# Designing a minibinder against a NosD domain-containing protein

The target, a NosD domain-containing protein from Bacteroides caccae (possibly a single domain of it): MIGGENIVVKNCQLGAQPTGITCKVQEVNKLSFINNQVYPDGRENLVLDACNNCVIEGNNFKSYYNGILVLNGNDNTVNKNIFWLTGAVQNQLLDHGDDFGIINVKGNNNMVASNSLSCEWAYAGAVTVNAVQGTGNVFKNCFVDNLESYRVFLVNAQTEVSNCVSSDKVSIVE

The starting 67-residue binder: DEPDKFMALLASDDPEVRDKAQDAQDEYFDRFDEAMERTGGKDYAEQRAILQDYKDEMRALVEKYLN

Folding the sequences together gives this model.
């Protein structure tokens, strides 16, 4: 999807097991991506590029790889989603590098709240949340259930992380 | 695989099944908020135990719906 405003994608089943379709959205204002069931295909489940004022809420994302959500834009909300990283192909993290997370946020003033991230496995050094660019990004009230990791949150100094539960402390990049 | 079963119910072609699965997910997040409040001021081991109990309750809820 390229371009648009006031677009609703609700109650859809996207992708298929064992294969799926990467959902890529570009240059959209006010997308509502609500209550969808997103299955793995390739590496990313949902990519928002140059998207603003979007709401991603109530979705289930299942993947075998990091990079489930890539959010590049401003004033977006990611609320009450369940992210399932399941299956164990640790070597696939190397294709994205160690700093690529399950959730990746670029841009400004994005709110990521009340999400549950279930990581069936975690490669030592792997990142679950990456937010190293932009200002005003907030992660709050999120649970990261991972088995092993030492950089669960990798964020810049302009990122707020509050009331989150994870196995490791927040890593700040200057 | 537990996410597959839950996700399939939420994507069901039967509106009654889908509506009930949505009610379960709404309760899941209501309980999630309560569990997160209980984790305040605790170390990670206890926080994870609280949240694991919450996940077990949700698993039981889904199993009840499937039966």
């Amino acid at each position: 999807m390229i371009g648009g405003e006031n677009i609703v994608v609700k109650n859809c089943q996207l992708g298929a097991q064992p294969t799926g379709i990467t959902c890529k959205v570009q240059e959209v204002n006010k997308l509502s991506f609500i209550n969808n069931q997103v299955y793995p295909d390739g590496r990313e489940n949902l990519v928002l590029d140059a998207c603003n004022n979007c709401v991603i809420e109530g979705n289930n994302f299942k993947s075998y790889y990091n990079g489930i959500l890539v959010l590049n834009g401003n004033d977006n909300t990611v609320n009450k989603n369940i992210f399932w990283l399941t299956g164990a192909v640790q070597n696939q993290l190397l294709d994205h590098g160690d700093d690529f997370g399950i959730i990746n946020v670029k841009g400004n003033n994005n709110m990521v709240a009340s999400n549950s991230l279930s990581c069936e496995w975690a490669y030592a050094g792997a990142v679950t949340v990456n937010a190293v660019q932009g200002t005003g990004n907030v992660f709050k009230n999120c649970f990261v259930d991972n088995l092993e990791s030492y950089r669960v949150f990798l964020v810049n100094a302009q990122t707020e992380v509050s009331n989150c539960v994870s196995s490791d402390k927040v890593s700040i990049v200057e | 695989d537990e996410p597959d079963k839950f996700m399939a119910l939420l994507a069901s072609d039967d509106p009654e099944v889908r509506d009930k699965a949505q009610d379960a997910q709404d309760e899941y997040f209501d309980r999630f908020d309560e569990a997160m409040e209980r984790t305040g001021g605790k170390d990670y081991a206890e926080q994870r135990a609280i949240l694991q109990d919450y996940k077990d309750e949700m698993r039981a809820l889904v199993e009840k719906y499937l039966n």

The site consists largely of strands. Binder helix 1 lies against target Tyr39, Lys62 and Trp84, helix 2 crosses target Ile82 and Phe143, and helix 3 reaches target Asp145 and Val165. All structures and outcomes here are computed, not measured. Each round alters the baseline, the best binder so far.

## Leucine in place of Phe6 and Phe29, aspartate in place of Lys55

What does one substitution in each helix do?

Predicted binding is weaker. Leu29 keeps target Ile82 and picks up Gly58, but loses Lys80 and Asn81. Asp55 gives up lysine's hydrogen bond to target Ser118 and salt bridge to Asp145. Position 6 remains marginal, so the other changes are likelier causes.

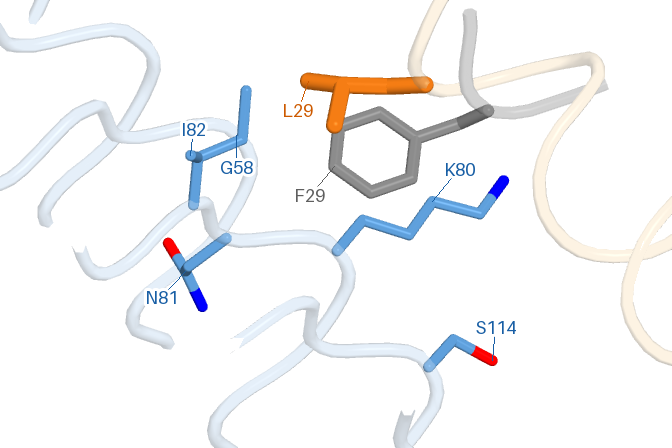
Leucine in place of Phe29 near target Lys80 and Ile82, with the old side chain gray, the new one orange and target residues blue. Here and below, any dashes link polar atoms that lie close in one sampled model; the description keeps to bonds found in a majority of the models.

## Arginine in place of Gln22, asparagine in place of Phe32, tryptophan in place of Leu51

How do helices 2 and 3 take these changes?

The combination is predicted to be strongly deleterious, and yields no reliable pose. Gln22 hardly engages the target, whereas Phe32 and Leu51 both meet target Phe143. Disturbed packing there is a possible cause.

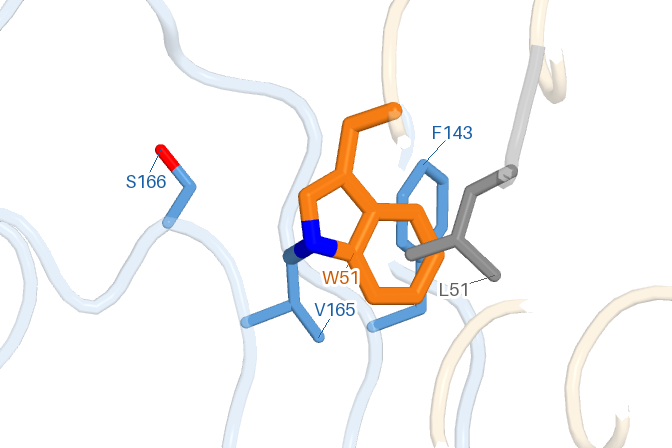
Tryptophan in place of Leu51, near target Phe143 and Val165.

## Lysine in place of Ala11

Does a long, charged side chain suit this helix 1 position?

Predicted binding weakens. Ala11 rests against target Gln13, perhaps leaving little room for lysine, although the variant's placement is too uncertain to tell.

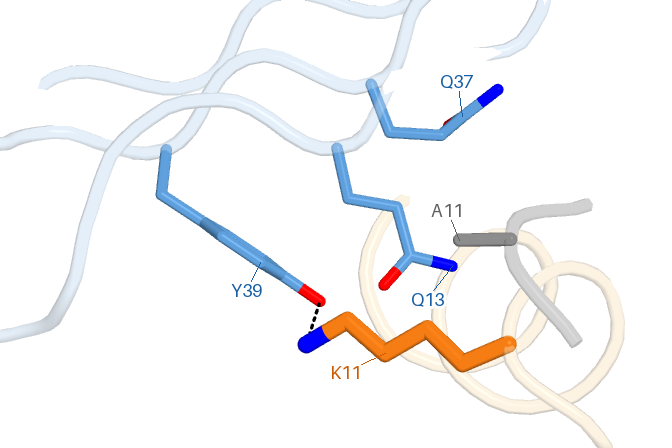
Lysine in place of Ala11, near target Gln13, Gln37 and Tyr39.

## Arginine in place of Asp33

What follows a charge reversal in helix 2?

Predicted binding is much weaker. Asp33 hydrogen-bonds to target Asn141, while the arginine variant cannot be placed with confidence. Its length or its charge could be responsible.

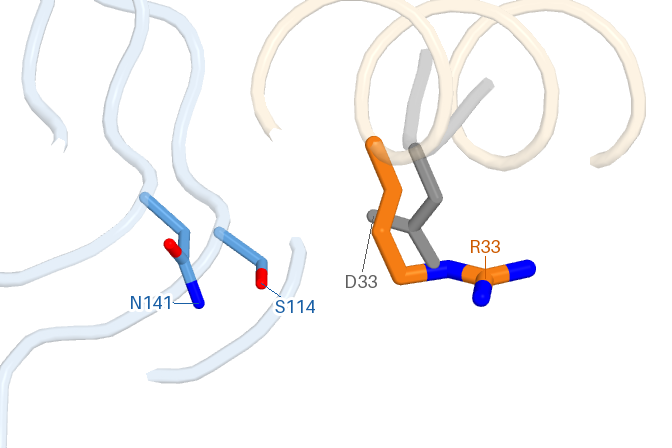
Arginine in place of Asp33, near target Ser114 and Asn141.

## Serine in place of Asp1, phenylalanine in place of Tyr28, glutamate in place of Gln47

What comes of changing the N-terminus along with helices 2 and 3?

Predicted binding is much stronger, and this becomes the baseline. Ser1 replaces a salt bridge to target Lys62 with a hydrogen bond. Phe28, lacking tyrosine's hydroxyl, keeps target Ile82 and adds Ser116. Position 47 shifts from target Val165 to Phe143.

Elsewhere, binder Phe6, Met7 and Gln25 gain packing against target Trp84, Val38 and Ile82, respectively, while hydrogen bonds to target Gly58 and Asn141 disappear. Better packing may outweigh the losses, but no single substitution can take the credit.

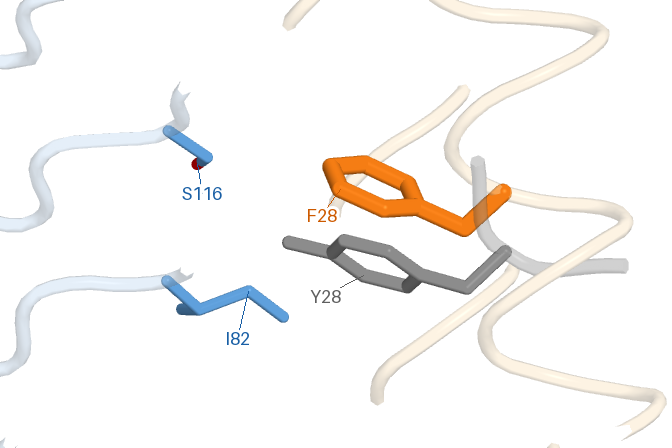
Phenylalanine in place of Tyr28, beside target Ile82 and Ser116.

## Serine in place of Gly40, leucine in place of Gly41, histidine in place of Tyr54

How does the design respond to changes in helix 3 and the preceding loop?

This round is predicted to be strongly deleterious. Leu41 gains packing along target Asn163 to Val165, but Ser40 finds no lasting partner and His54 loses tyrosine's contact with target Ile82. The loop may also need glycine's backbone freedom.

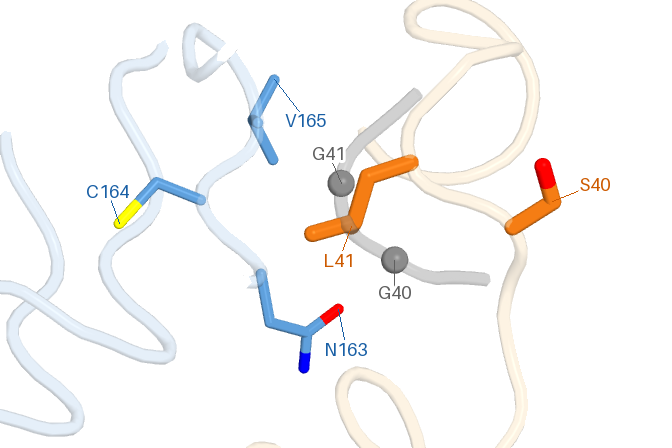
Serine in place of Gly40 and leucine in place of Gly41, near target Asn163 to Val165.

## Methionine in place of Phe6, glutamate in place of Asp33, arginine in place of Tyr54

What happens with a more flexible side chain in each helix?

Predicted binding falls sharply. Met6 still meets target Trp84, Arg54 still meets target Ile82, and Glu33 adds a salt bridge to target Lys80. Binder Lys55 leaves target Trp84, but the contacts hardly explain so large a drop.

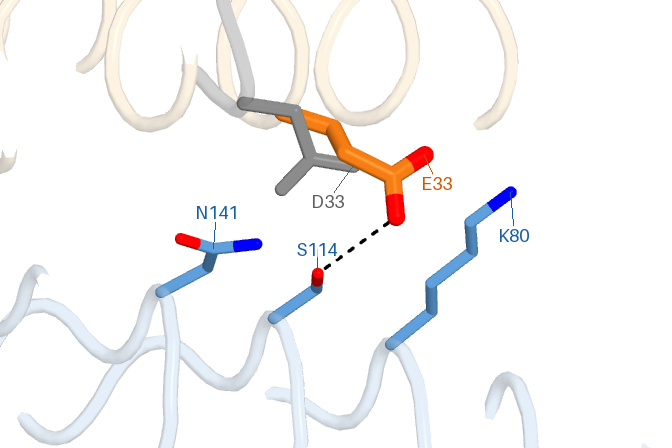
Glutamate in place of Asp33, near target Lys80, Ser114 and Asn141.

## Methionine in place of Phe28

How does a flexible hydrophobic chain compare with a ring in helix 2?

It makes predicted binding much weaker, and no dependable pose emerges. Phe28 lies against target Ile82 and Ser116, so this patch probably calls for the ring's shape as well as hydrophobicity.

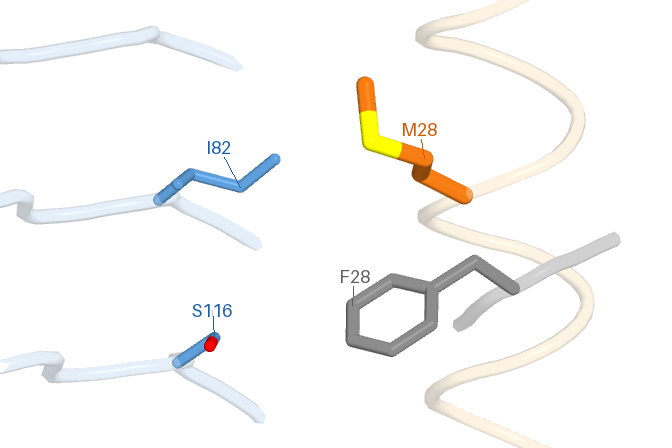
Methionine in place of Phe28, near target Ile82 and Ser116.

## Valine in place of Asp4

What does removing this helix 1 charge do?

The substitution is predicted to be neutral and is not kept. The salt bridge to target Lys62 goes, while Val4 meets target Tyr39 and binder Pro3 settles against that lysine. The gains and losses may roughly cancel.

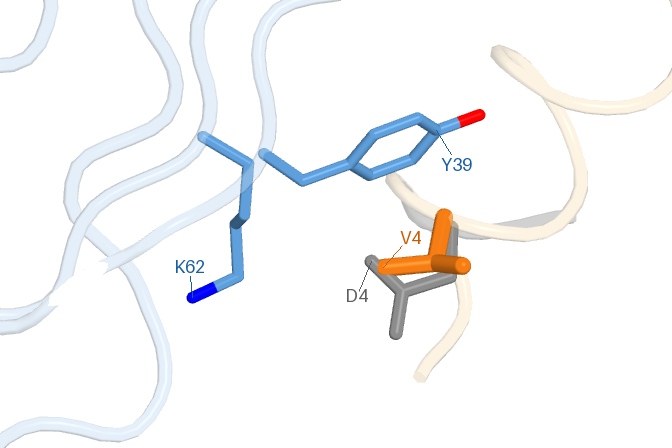
Valine in place of Asp4, near target Tyr39 and Lys62.

## Tryptophan in place of Gly41

Does a large ring suit the loop between helices 2 and 3?

Predicted binding is weaker. Trp41 covers target Asn163 to Ser166, which glycine only grazes, but binder Met36 loses target Cys164 and binder Tyr44 loses target Val165. The ring seems to gain contact at its neighbours' expense.

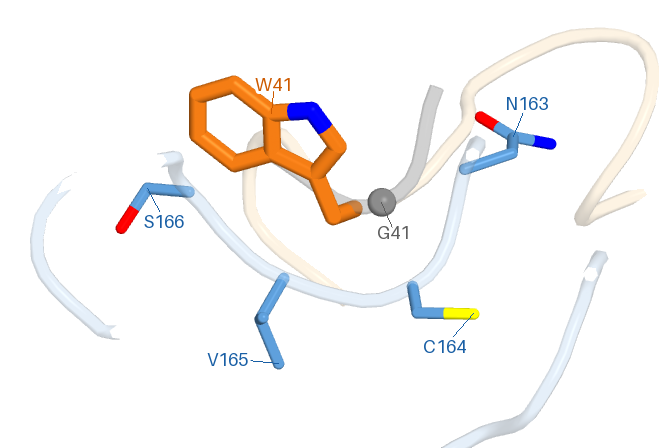
Tryptophan in place of Gly41, beside target Asn163 to Ser166.

## Glutamate in place of Phe29

What if this helix 2 ring becomes an acid?

The change is predicted to be highly deleterious, leaving the binding pose uncertain. Phe29 spans target Lys80, Asn81, Ile82 and Ser114. A carboxylate probably cannot replace that broad packing, even with a lysine nearby.

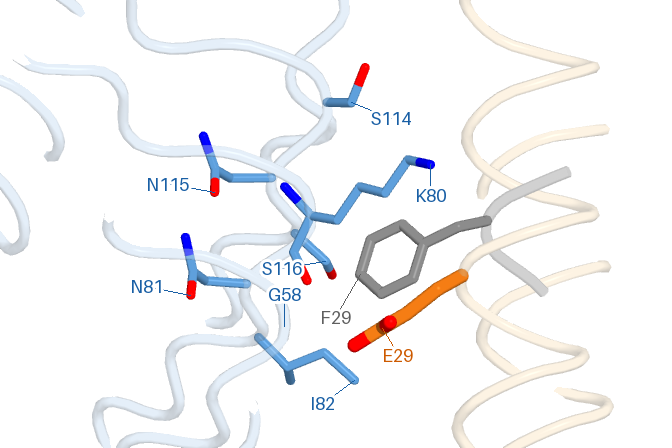
Glutamate in place of Phe29, near target Lys80, Asn81, Ile82 and Ser114.

## Isoleucine in place of Phe28, arginine in place of Glu47, phenylalanine in place of Arg48

How does a branched residue in helix 2 fare alongside altered charges in helix 3?

Predicted binding is far weaker, with no trustworthy pose. The round removes the ring on target Ile82, the glutamate beside target Phe143 and Arg48's salt bridge to target Asp145. Any of these could matter.

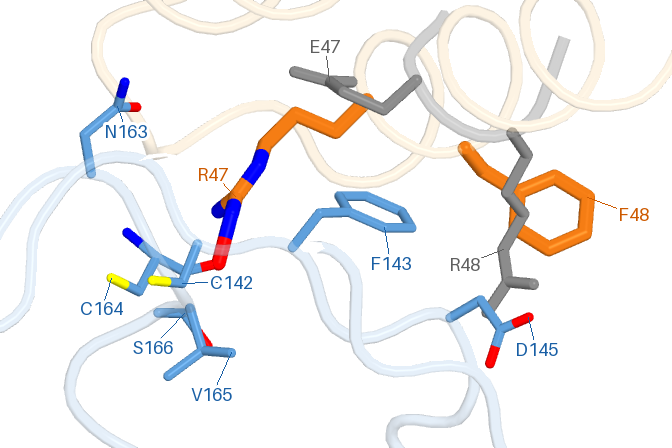
Arginine in place of Glu47 and phenylalanine in place of Arg48, near target Phe143 and Asp145.

## Asparagine in place of Phe32, leucine in place of Met36, glutamine in place of Glu47

What do two amides and a leucine bring to helices 2 and 3?

Together they are predicted to be strongly deleterious. Asn32 and Gln47 still touch target Phe143. Leu36 keeps target Asn141 but loses Cys164, and binder Glu37 loses its hydrogen bond to target Asn141. Leucine's shorter reach may contribute, though it is not tested alone.

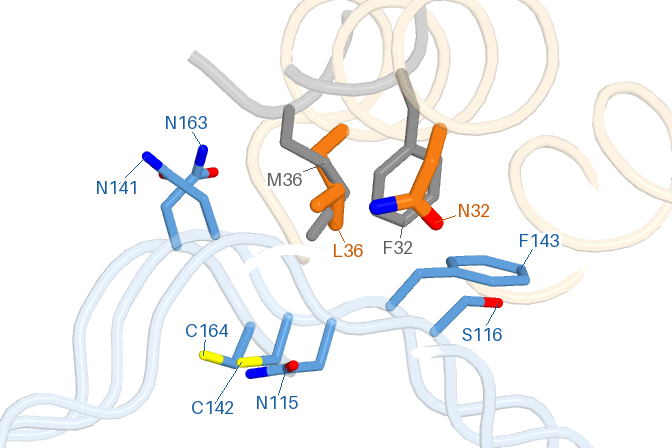
Leucine in place of Met36 and asparagine in place of Phe32, near target Asn141, Phe143 and Cys164.

## Tryptophan in place of Pro3, phenylalanine in place of Met7, valine in place of Met36

What results from adding rings to helix 1 and shortening a helix 2 side chain?

Predicted binding drops steeply, and the complex is not reliably modelled. In the baseline, Pro3 meets target Trp84 and Met7 nestles among target Gln37, Val38, Tyr39, Asn60 and Lys62. Bulky rings may fit poorly there, and Val36 may fall short of target Cys164.

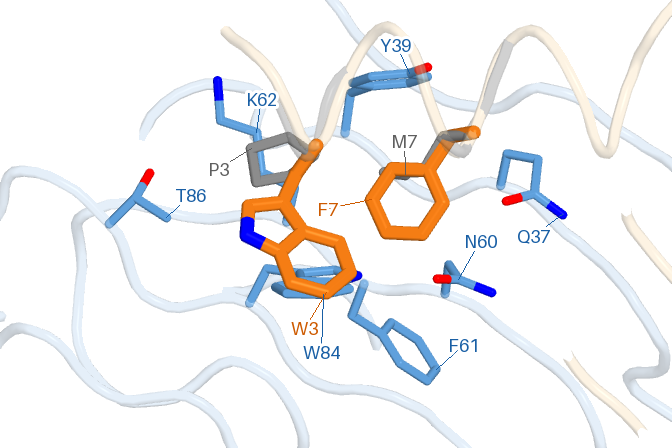
Phenylalanine in place of Met7 and tryptophan in place of Pro3, overlaid on the baseline's pose near target Tyr39, Lys62 and Trp84.

## Tryptophan in place of Ser1 and Glu47, lysine in place of Tyr44

How do these substitutions at the N-terminus and in helix 3 play out?

Predicted binding is much weaker. Trp1 trades the hydrogen bond to target Lys62 for packing around Trp84, and Trp47 keeps target Phe143. Lys44 loses tyrosine's packing on target Phe143 and Val144, along with its hydrogen bonds to the target backbone, which may outweigh the gains.

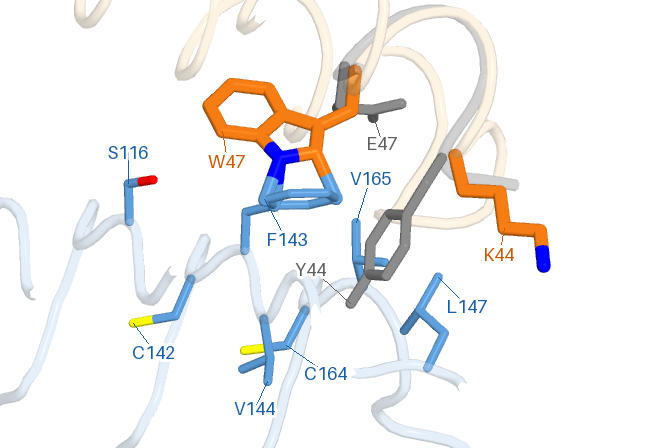
Lysine in place of Tyr44 and tryptophan in place of Glu47, near target Phe143, Val144 and Leu147.

## Glutamine in place of Phe32

Does a long amide suit this helix 2 position?

The substitution is predicted to be beneficial and joins the baseline. Gln32 exchanges packing on target Phe143 for hydrogen bonds to the backbone of target Asn115 and Asn141. Binder Met36 now meets target Phe143, and binder Tyr44 hydrogen-bonds to target Asp145. Asparagine, one carbon shorter, may not reach those backbone groups, though it appears only alongside other substitutions.

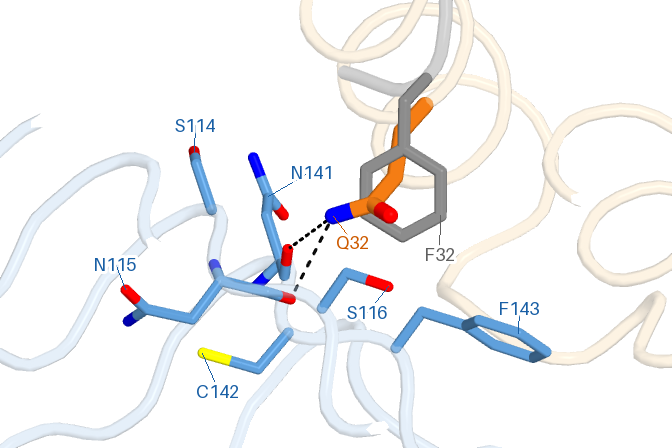
Glutamine in place of Phe32, near target Asn115, Asn141 and Phe143.

## Glutamine in place of Phe29, threonine in place of Gly41, phenylalanine in place of Tyr54

What is the effect of altering helices 2 and 3 and the loop between them?

Predicted binding weakens. Gln29 swaps broad packing for a hydrogen bond to the backbone of target Lys80, Thr41 makes no stable contact, and Phe54 adds target Trp84. Binder Asp33 gains a salt bridge to target Lys80, but hydrogen bonds to target Ser114 and Asn115 disappear. Losing the ring at 29 is a plausible cause.

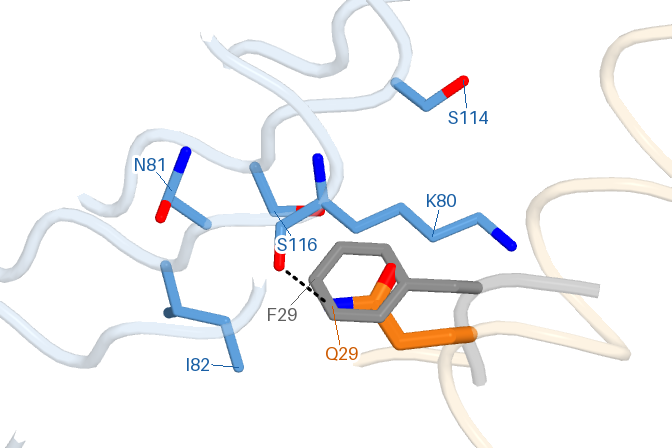
Glutamine in place of Phe29, near target Lys80, Asn81 and Ile82.

## What this target wants from a binder

The best design, with much stronger predicted binding than the start, carries Ser1, Phe28, Gln32 and Glu47: SEPDKFMALLASDDPEVRDKAQDAQDEFFDRQDEAMERTGGKDYAEERAILQDYKDEMRALVEKYLN

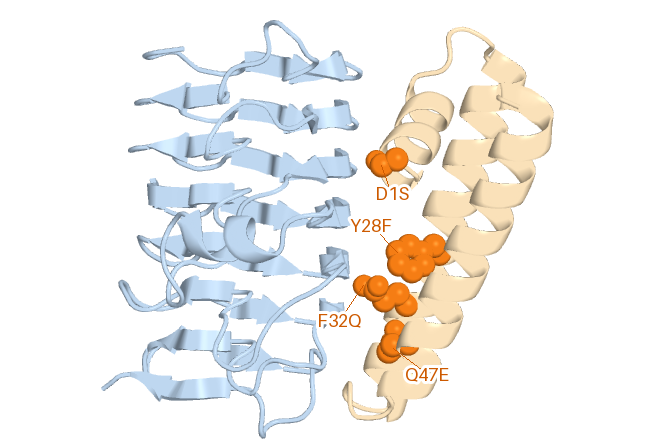
The final complex, with the target pale blue, the binder pale orange and side chains that differ from the start as orange spheres.

The predictions favor phenylalanines at binder positions 28 and 29 around target Ile82, and glutamine at 32 to reach the target backbone. Binder Met36, Tyr44, Glu47 and Leu51 surround target Phe143, while binder Met7 fills the patch beside target Tyr39 and binder Tyr54 rests on target Ile82. These appear worth keeping, although the evidence comes from combined substitutions.

The predictions also favor keeping the binder small at 11, aspartate at 33 and glycine at 41, whereas the Asp4 salt bridge appears replaceable. They argue against giving up the rings at 28 and 29, and against adding bulk to the loop simply to touch more of the target.